# Mutating a minibinder against a bacterial acyl-CoA thioesterase

The target was a bacterial acyl-CoA thioesterase.

Target sequence: MHTEMTFVVEDEHTDELGHLNHVAAVRMLEQARDDWYHACGLYRDDPNRYGTVIVNVNYDYHNECFIGEKLRVTTTPERMGTKSIVLSHKILKPNDERAVSGKAISVVMDMYERAVVPVPECIAIQFARTD

Starting minibinder sequence: SPNYSDEDKAEYQRLVDEIEEILETATTKEELELAFEKLIDALYTLPGYAKSQELMFKYLNAFQSALNAGDVDGMKAVLDEAVAAQ

This is the structural model for those sequences.
Amino acid sequence: MHTEMTFVVEDEHTDELGHLNHVAAVRMLEQARDDWYHACGLYRDDPNRYGTVIVNVNYDYHNECFIGEKLRVTTTPERMGTKSIVLSHKILKPNDERAVSGKAISVVMDMYERAVVPVPECIAIQFARTD
Amino acid sequence: SPNYSDEDKAEYQRLVDEIEEILETATTKEELELAFEKLIDALYTLPGYAKSQELMFKYLNAFQSALNAGDVDGMKAVLDEAVAAQ
Repeated sequence: MHTEMTFVVEDEHTDELGHLNHVAAVRMLEQARDDWYHACGLYRDDPNRYGTVIVNVNYDYHNECFIGEKLRVTTTPERMGTKSIVLSHKILKPNDERAVSGKAISVVMDMYERAVVPVPECIAIQFARTD
Repeated sequence: SPNYSDEDKAEYQRLVDEIEEILETATTKEELELAFEKLIDALYTLPGYAKSQELMFKYLNAFQSALNAGDVDGMKAVLDEAVAAQ
């Protein structure tokens, strides 16, 4: 499952030069992952049972973003292991130019058991689908 | 040593063997990145590592540093150290 969210760069997201600051970009990537996990149904039965924990992120910053630009943030399933989930991200400018690209590696925590669990089925099916 | 099932031990050993095979044969950074992902799986298979977040991230960070330097022998050394710590 490929997901996309959008936001408009506002003054509060920018540095002294009027460019999207990298902390705001990271926060938008975090929101994009949360949107992806919601779309999988991870939180459907009990919103408090499961959480996702970042193990590693790697982001490359290619181009600056300016106030008023409508950015698209994409999330794509790349790989999974028994417990690890690799999601690929892009932040795209209106002309499809890459502003940011990278990967996030996460595990799913059962918050009641306080343990990392095998990738839940609602997530795992996103990597095994054949259409 | 932490108590863990025969199934957990078998899964852990399978993952370690897969990482070792990748490190022996890899010719691309992408292949080495797969070894890192499998190390995450391996370390989260063992209950003791799940409790010792500091120790787990020590090995993950060292492994990734060697990966970024293209130091395959360094990656092997980190893996051996992580296995021996169990």

All structures and changes in binding described here were computed rather than measured.

Round 1. Following Asn3→Glu + Tyr44→Gly, predicted binding was enhanced over the starting design. Binder position 3, in a loop, made no steady target contact before or after. On helix 2, Tyr44 had packed against target Val55, Val107 and Val116 and hydrogen-bonded through its backbone to Lys83, whereas glycine only grazed Lys83 and Val116. Binder Ile40 left target Ile105, but binder Leu34 and Glu37 gained packing against target Arg79, and binder Phe36 against target Val55. Removing the ring may have let the helix settle differently, although neither mutation was tested alone. Both were carried forward.

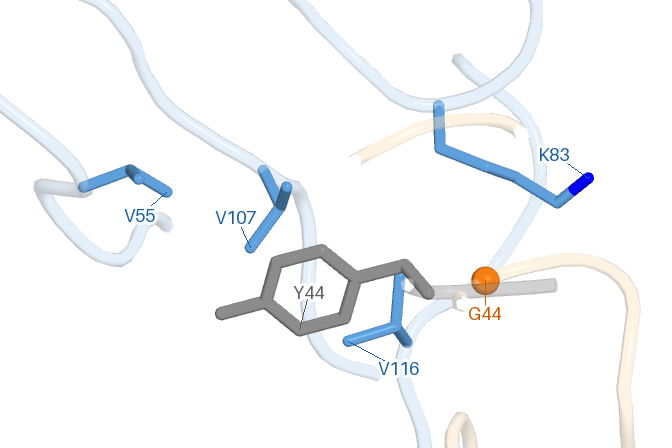
Tyr44→Gly, with the old side chain gray, the new residue orange, and target Val55, Lys83, Val107 and Val116 blue. Here and below, any dashes link polar atoms that lie close in one sampled model; a bond that most other predictions lack is treated as absent in the text.

Round 2. Predicted affinity after Thr45→Asn + Lys51→Glu turned out far lower than for the best design so far. Asn45 kept threonine's hydrogen bond to target Lys83, and position 51, on helix 3, still brushed target Arg114 and Ala115. Elsewhere, binder Glu11 lost its hydrogen bond to target Thr82. These small changes did not readily explain so large a drop, and the pair was discarded.

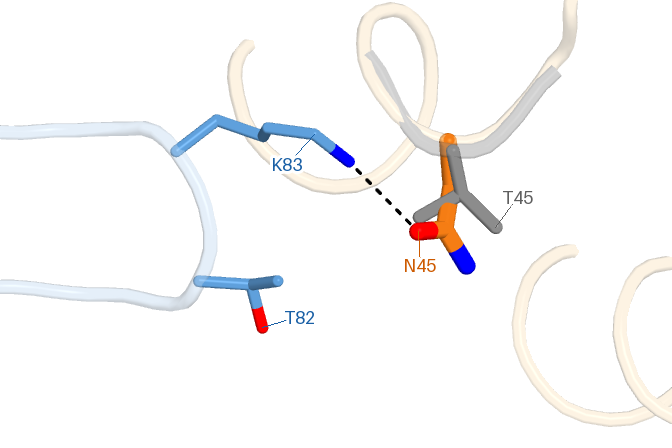
Thr45→Asn beside target Thr82 and Lys83.

Round 3. For Thr45→Asn + Tyr59→Leu, modelled affinity was severely compromised. This time Asn45 lost the hydrogen bond to target Lys83, and the bond from binder Glu11 to target Thr82 again disappeared. Position 59, on helix 4, had no steady target contact with either side chain, so any effect there was presumably indirect. Neither mutation was kept.

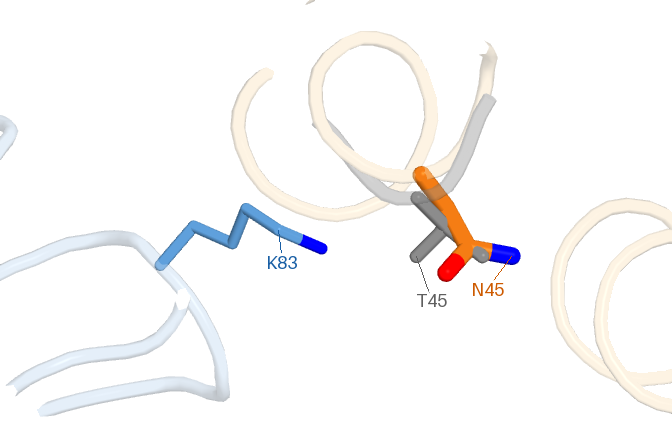
Thr45→Asn beside target Lys83.

Round 4. Following Glu11→Arg + Asp41→Glu, computed binding was greatly reduced. Arg11, on helix 1, gave up the hydrogen bond to target Thr82. Binder Asp41 had nestled against target Gly81, hydrogen-bonding to the backbone of Thr82, Lys83 and Ser84 and to the Ser84 side chain. Glutamate traded this network for a salt bridge with target Lys83. The binder shifted, and its Glu33 replaced Glu37 as the partner of target Arg79. An extra methylene probably made the acid too long for this loop, though Arg11 may have contributed. The pair was dropped.

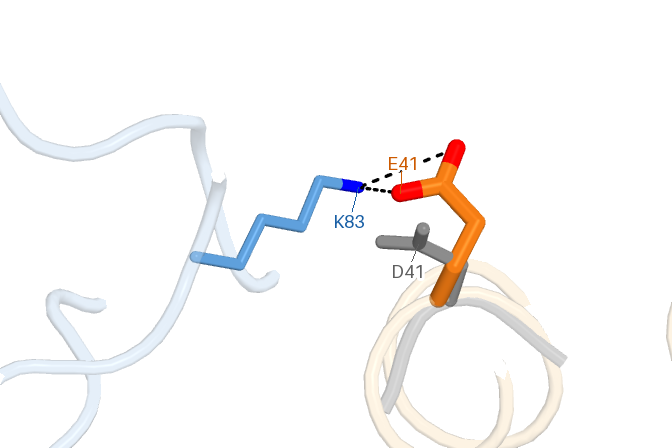
Asp41→Glu near target Lys83, with the old binder laid onto the new pose.

Round 5. Affinity after Ala50→Asn + Lys51→Ala was predicted to be far lower. Binder Ala50 had made a backbone-to-backbone hydrogen bond with Val116 on a target strand, but asparagine only skimmed target Arg114, Ala115 and Val116. Binder Ala51 retained a faint touch on target Arg114, and binder Glu11 lost its bond to target Thr82. A larger side chain at position 50 may have held the backbones apart. Both mutations were discarded.

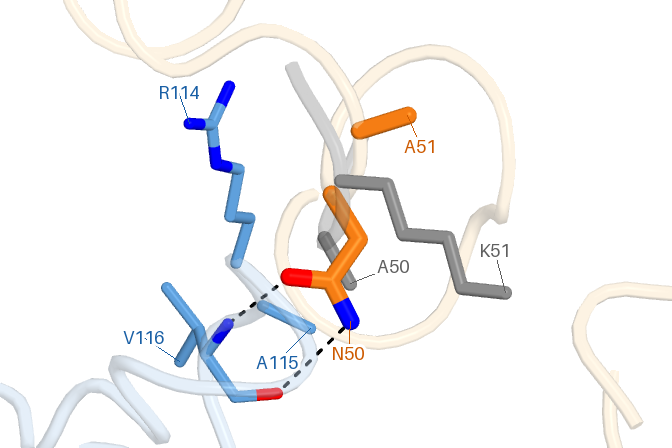
Ala50→Asn + Lys51→Ala alongside target Arg114, Ala115 and Val116.

Round 6. With Gly44→Leu + Gln64→Leu, expected affinity was badly compromised. Leu44 packed against target Lys83 and Val116 and formed a backbone hydrogen bond to Lys83, while position 64 stayed in light contact with target Asn56. However, the packing gained in round 1 by binder Leu34, Phe36 and Glu37 was lost. Because tyrosine and leucine both coincided with its absence, bulk at position 44 may have bought local contacts at the expense of the rest of helix 2. The pair was not kept.

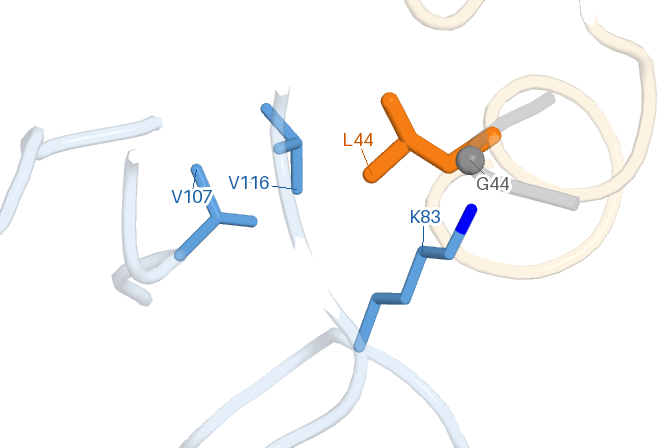
Gly44→Leu with target Lys83, Val107 and Val116.

Round 7. Following Glu11→Arg + Glu33→Lys, predicted binding was sharply reduced. Arg11 merely grazed target Thr82, to which glutamate had hydrogen-bonded. Position 33, previously without a steady contact, now brushed target Asn58. Target Lys83 switched its hydrogen bond from binder Thr45 to the Gly44 backbone. The charge reversals may have been unfavorable near a target surface bearing Arg79 and Lys83, and neither was retained.

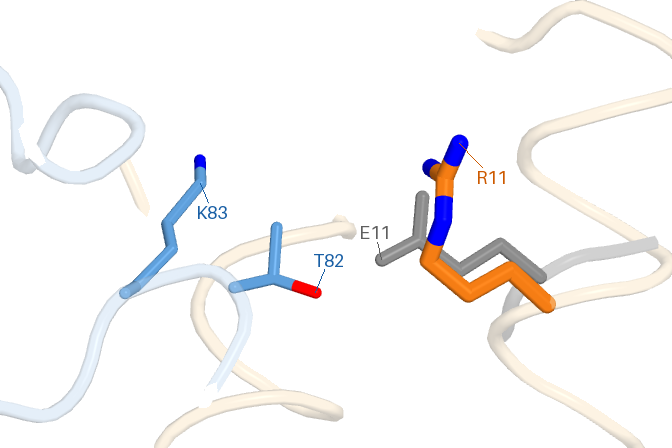
Glu11→Arg near target Thr82 and Lys83.

Round 8. Computed affinity after Glu11→Pro + Met56→Gln turned out far lower. Glu11 had hydrogen-bonded to target Thr82, and Met56 had lightly touched target Val116. The variant could not be placed reliably on the target, so its contacts were unknown. Proline lacks the amide hydrogen that a helix uses and may have distorted helix 1. The best design so far stood.

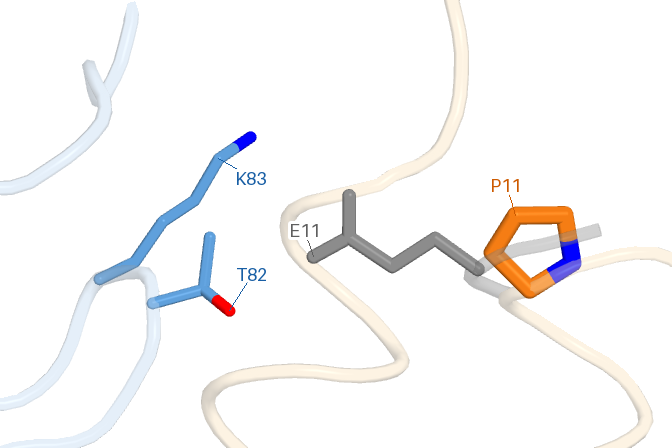
Glu11→Pro with target Thr82 and Lys83.

Round 9. For Glu11→Gln + Asp41→Tyr, predicted affinity was severely compromised, and no dependable arrangement of the complex emerged. Tyrosine probably could not reproduce the hydrogen bonds of the compact aspartate to target Thr82, Lys83 and Ser84. That reading agreed with round 4, although binder Glu11 had been replaced on both occasions. The pair was discarded.

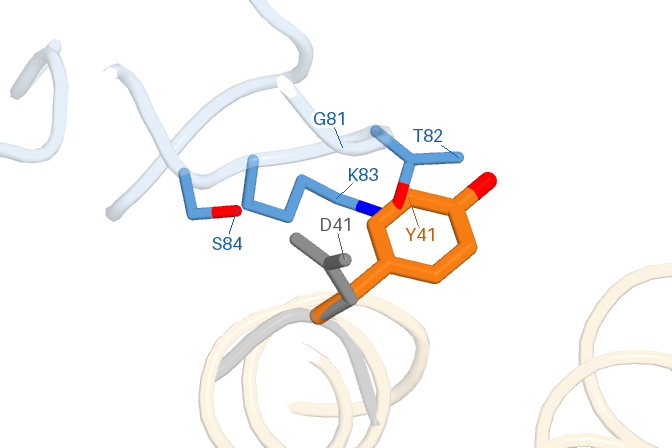
Asp41→Tyr with target Gly81, Thr82, Lys83 and Ser84, the variant laid onto the earlier design's pose.

Round 10. Following Glu37→Arg + Phe57→Trp, modelled binding was greatly reduced. Binder Glu37 had packed against target Arg79 and Val86 and formed a salt bridge with the arginine, while binder Phe57 had rested on target Val53 and Val55. The variant's position was uncertain. Repulsion between arginines, crowding by the larger tryptophan, or both could have been responsible. Neither mutation was kept.

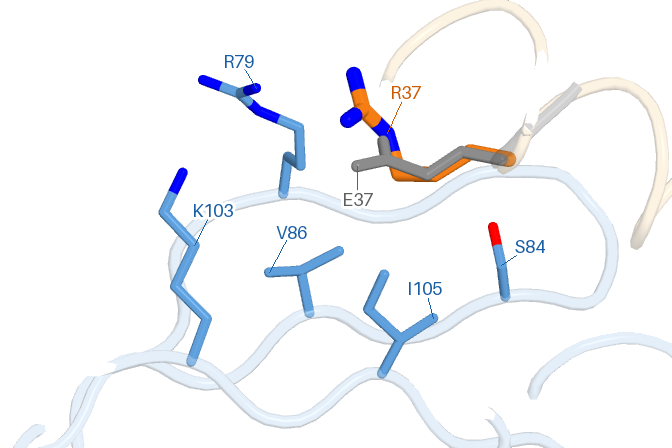
Glu37→Arg with target Arg79, Ser84, Val86, Lys103 and Ile105.

Round 11. Affinity after Ala50→Phe + Lys51→Glu was computed to be far lower. No trustworthy model of the complex was obtained, leaving open the fate of the backbone bond between binder position 50 and target Val116. As in round 5, a larger residue may have obstructed that close approach, but Lys51→Glu had also been part of the loss in round 2. The pair was dropped.

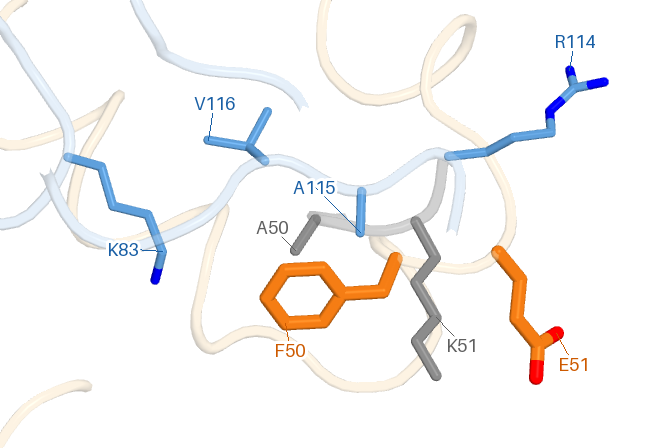
Ala50→Phe + Lys51→Glu with target Lys83, Arg114, Ala115 and Val116.

Round 12. With Gln53→Met + Ala77→Lys, predicted affinity was improved. Gln53, on helix 4, had only skimmed target Val53 and Met109, whereas methionine packed against target Met109 and Val116. A flexible nonpolar side chain plausibly suited these hydrophobic strand residues better than an amide. Position 77, on helix 5, made no steady target contact either way, so Met53 was the likelier cause, though it was not tested alone. Both mutations joined those of round 1 in the best design so far.

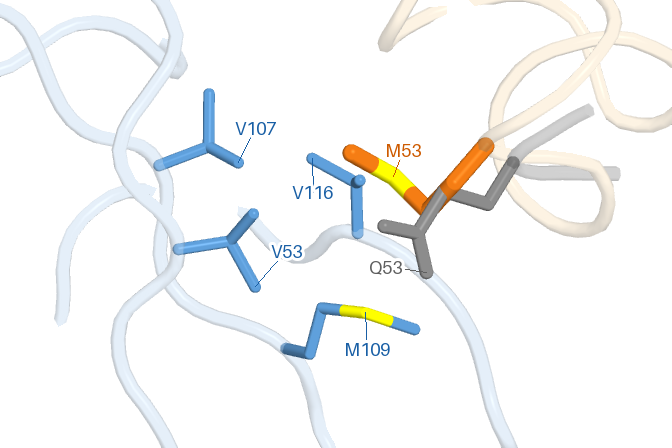
Gln53→Met with target Val53, Val107, Met109 and Val116.

Round 13. Following Thr45→Asn + Ala50→Glu, expected binding was greatly reduced relative to the round 12 design. Asn45 preserved the hydrogen bond to target Lys83, which also gained one from the backbone of binder Gly44. Binder Glu50 formed a salt bridge with target Arg114 but lost the backbone bond to Val116. Packing also disappeared between binder Lys51 and target Ala115, and between binder Phe57 and target Val55. The new charge pair apparently did not compensate, and both mutations were discarded.

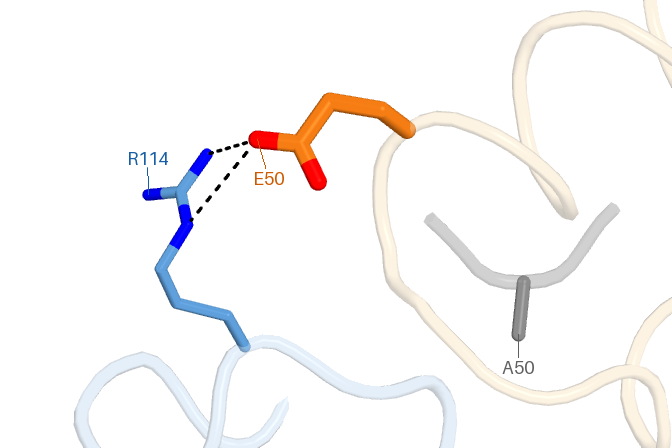
Ala50→Glu beside target Arg114, with the old binder laid onto the new pose.

Round 14. Modelled affinity after Leu60→Ser + Ala84→Lys turned out far lower. Both residues at binder position 60 only brushed target Val55, and position 84 had no steady contact. Elsewhere, binder Leu34 and Phe36 lost packing against target Arg79 and Val55, respectively, while binder Ile40 and Tyr49 gained it against target Ile105 and Met109. This mixed picture did not explain the drop, though serine may have weakened the binder's own core. The pair was not kept.

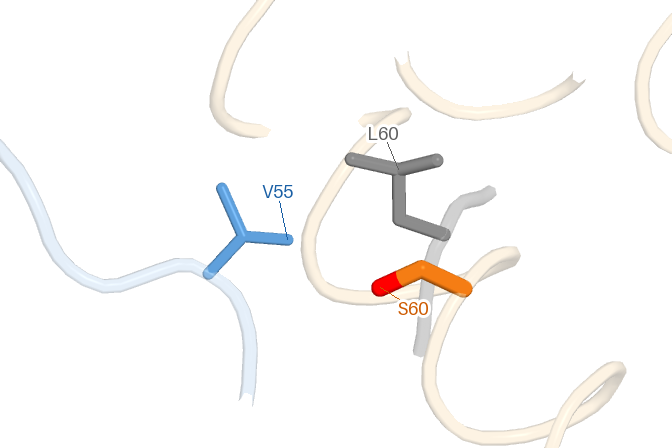
Leu60→Ser near target Val55.

Round 15. For Phe36→Leu + Lys38→Leu, computed affinity was compromised, though less severely than in the previous round. Phe36 had lain across target Val55, Asn56 and Ile105, but leucine only grazed the latter two. Position 38 had no steady target contact before or after. Binder Ile40 and Gln64 gained contacts with target Lys83 and Val55, while binder Thr45 and Lys51 lost theirs with target Lys83 and Ala115. Leucine was probably too small to cover the same surface as the ring. Both mutations were dropped.

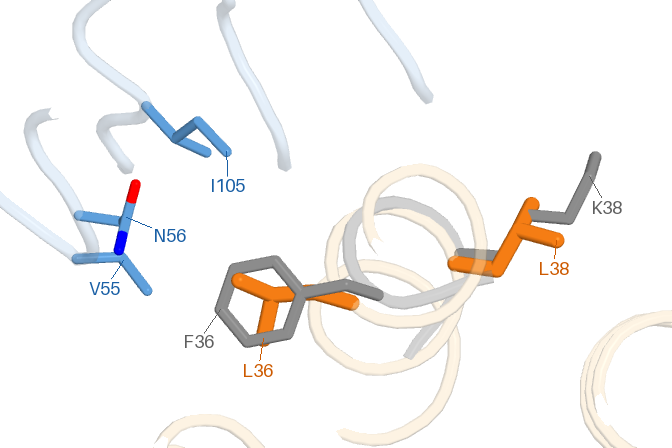
Phe36→Leu + Lys38→Leu with target Val55, Asn56 and Ile105.

Round 16. Following Phe36→Leu + Ala50→Glu, predicted binding was sharply reduced. Leu36 kept only a faint touch on target Ile105, and Glu50 again exchanged the backbone bond to target Val116 for a salt bridge with Arg114. New packing by binder Asp41 and Leu60 against target Thr82 and Val55 did not rescue the variant. The drop exceeded that of round 15, suggesting an added cost from Glu50. The pair was discarded.

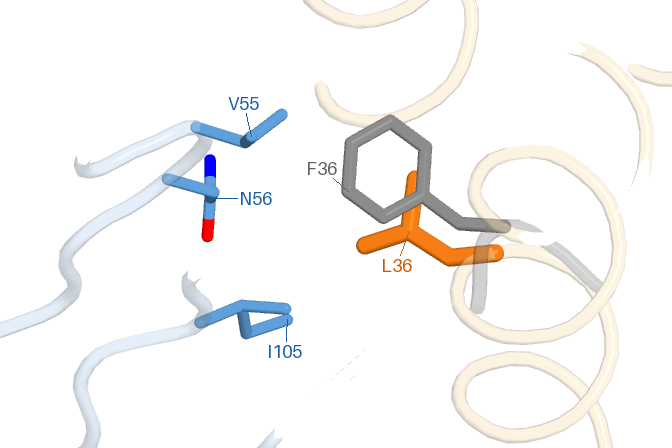
Phe36→Leu with target Val55, Asn56 and Ile105.

The best design overall was that of round 12, carrying Asn3→Glu + Tyr44→Gly + Gln53→Met + Ala77→Lys. It was predicted to bind better than the starting design, and its interface was modelled with confidence.

Final sequence: SPEYSDEDKAEYQRLVDEIEEILETATTKEELELAFEKLIDALGTLPGYAKSMELMFKYLNAFQSALNAGDVDGMKKVLDEAVAAQ

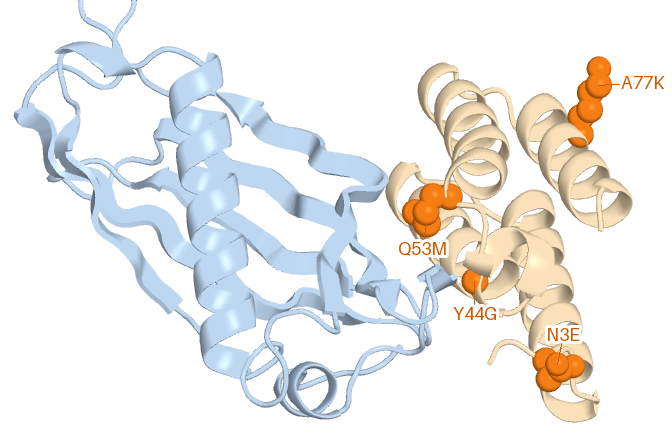
The final complex, with the target pale blue, the binder pale orange and side chains that differ from the start as orange spheres.

On binder helix 2, the predictions favored a short acid, Asp41, against the target loop from Gly81 to Ser84, and another acid, Glu37, beside Leu34 at target Arg79. They also favored an aromatic Phe36 over target Val55, Asn56 and Ile105, glycine at binder position 44, and a hydrogen-bonding Thr45 at target Lys83. On helix 3, the small Ala50 went with backbone pairing to target Val116. On helix 4, nonpolar Met53, Met56 and Phe57 covered target Val53, Val55, Met109 and Val116, while the polar binder Gln64 hydrogen-bonded to target Asn56.

The predictions disfavored larger side chains at binder positions 41, 44 and 50, smaller ones at 36 and 60, asparagine at 45, and positive charge at 33 or 37. Every variant replacing binder Glu11 also fared poorly, although its bond to target Thr82 was not among the final contacts. Since mutations always came in pairs, these single-position preferences remained inferences. In no case did a variant that traded backbone hydrogen bonds for a salt bridge improve predicted binding.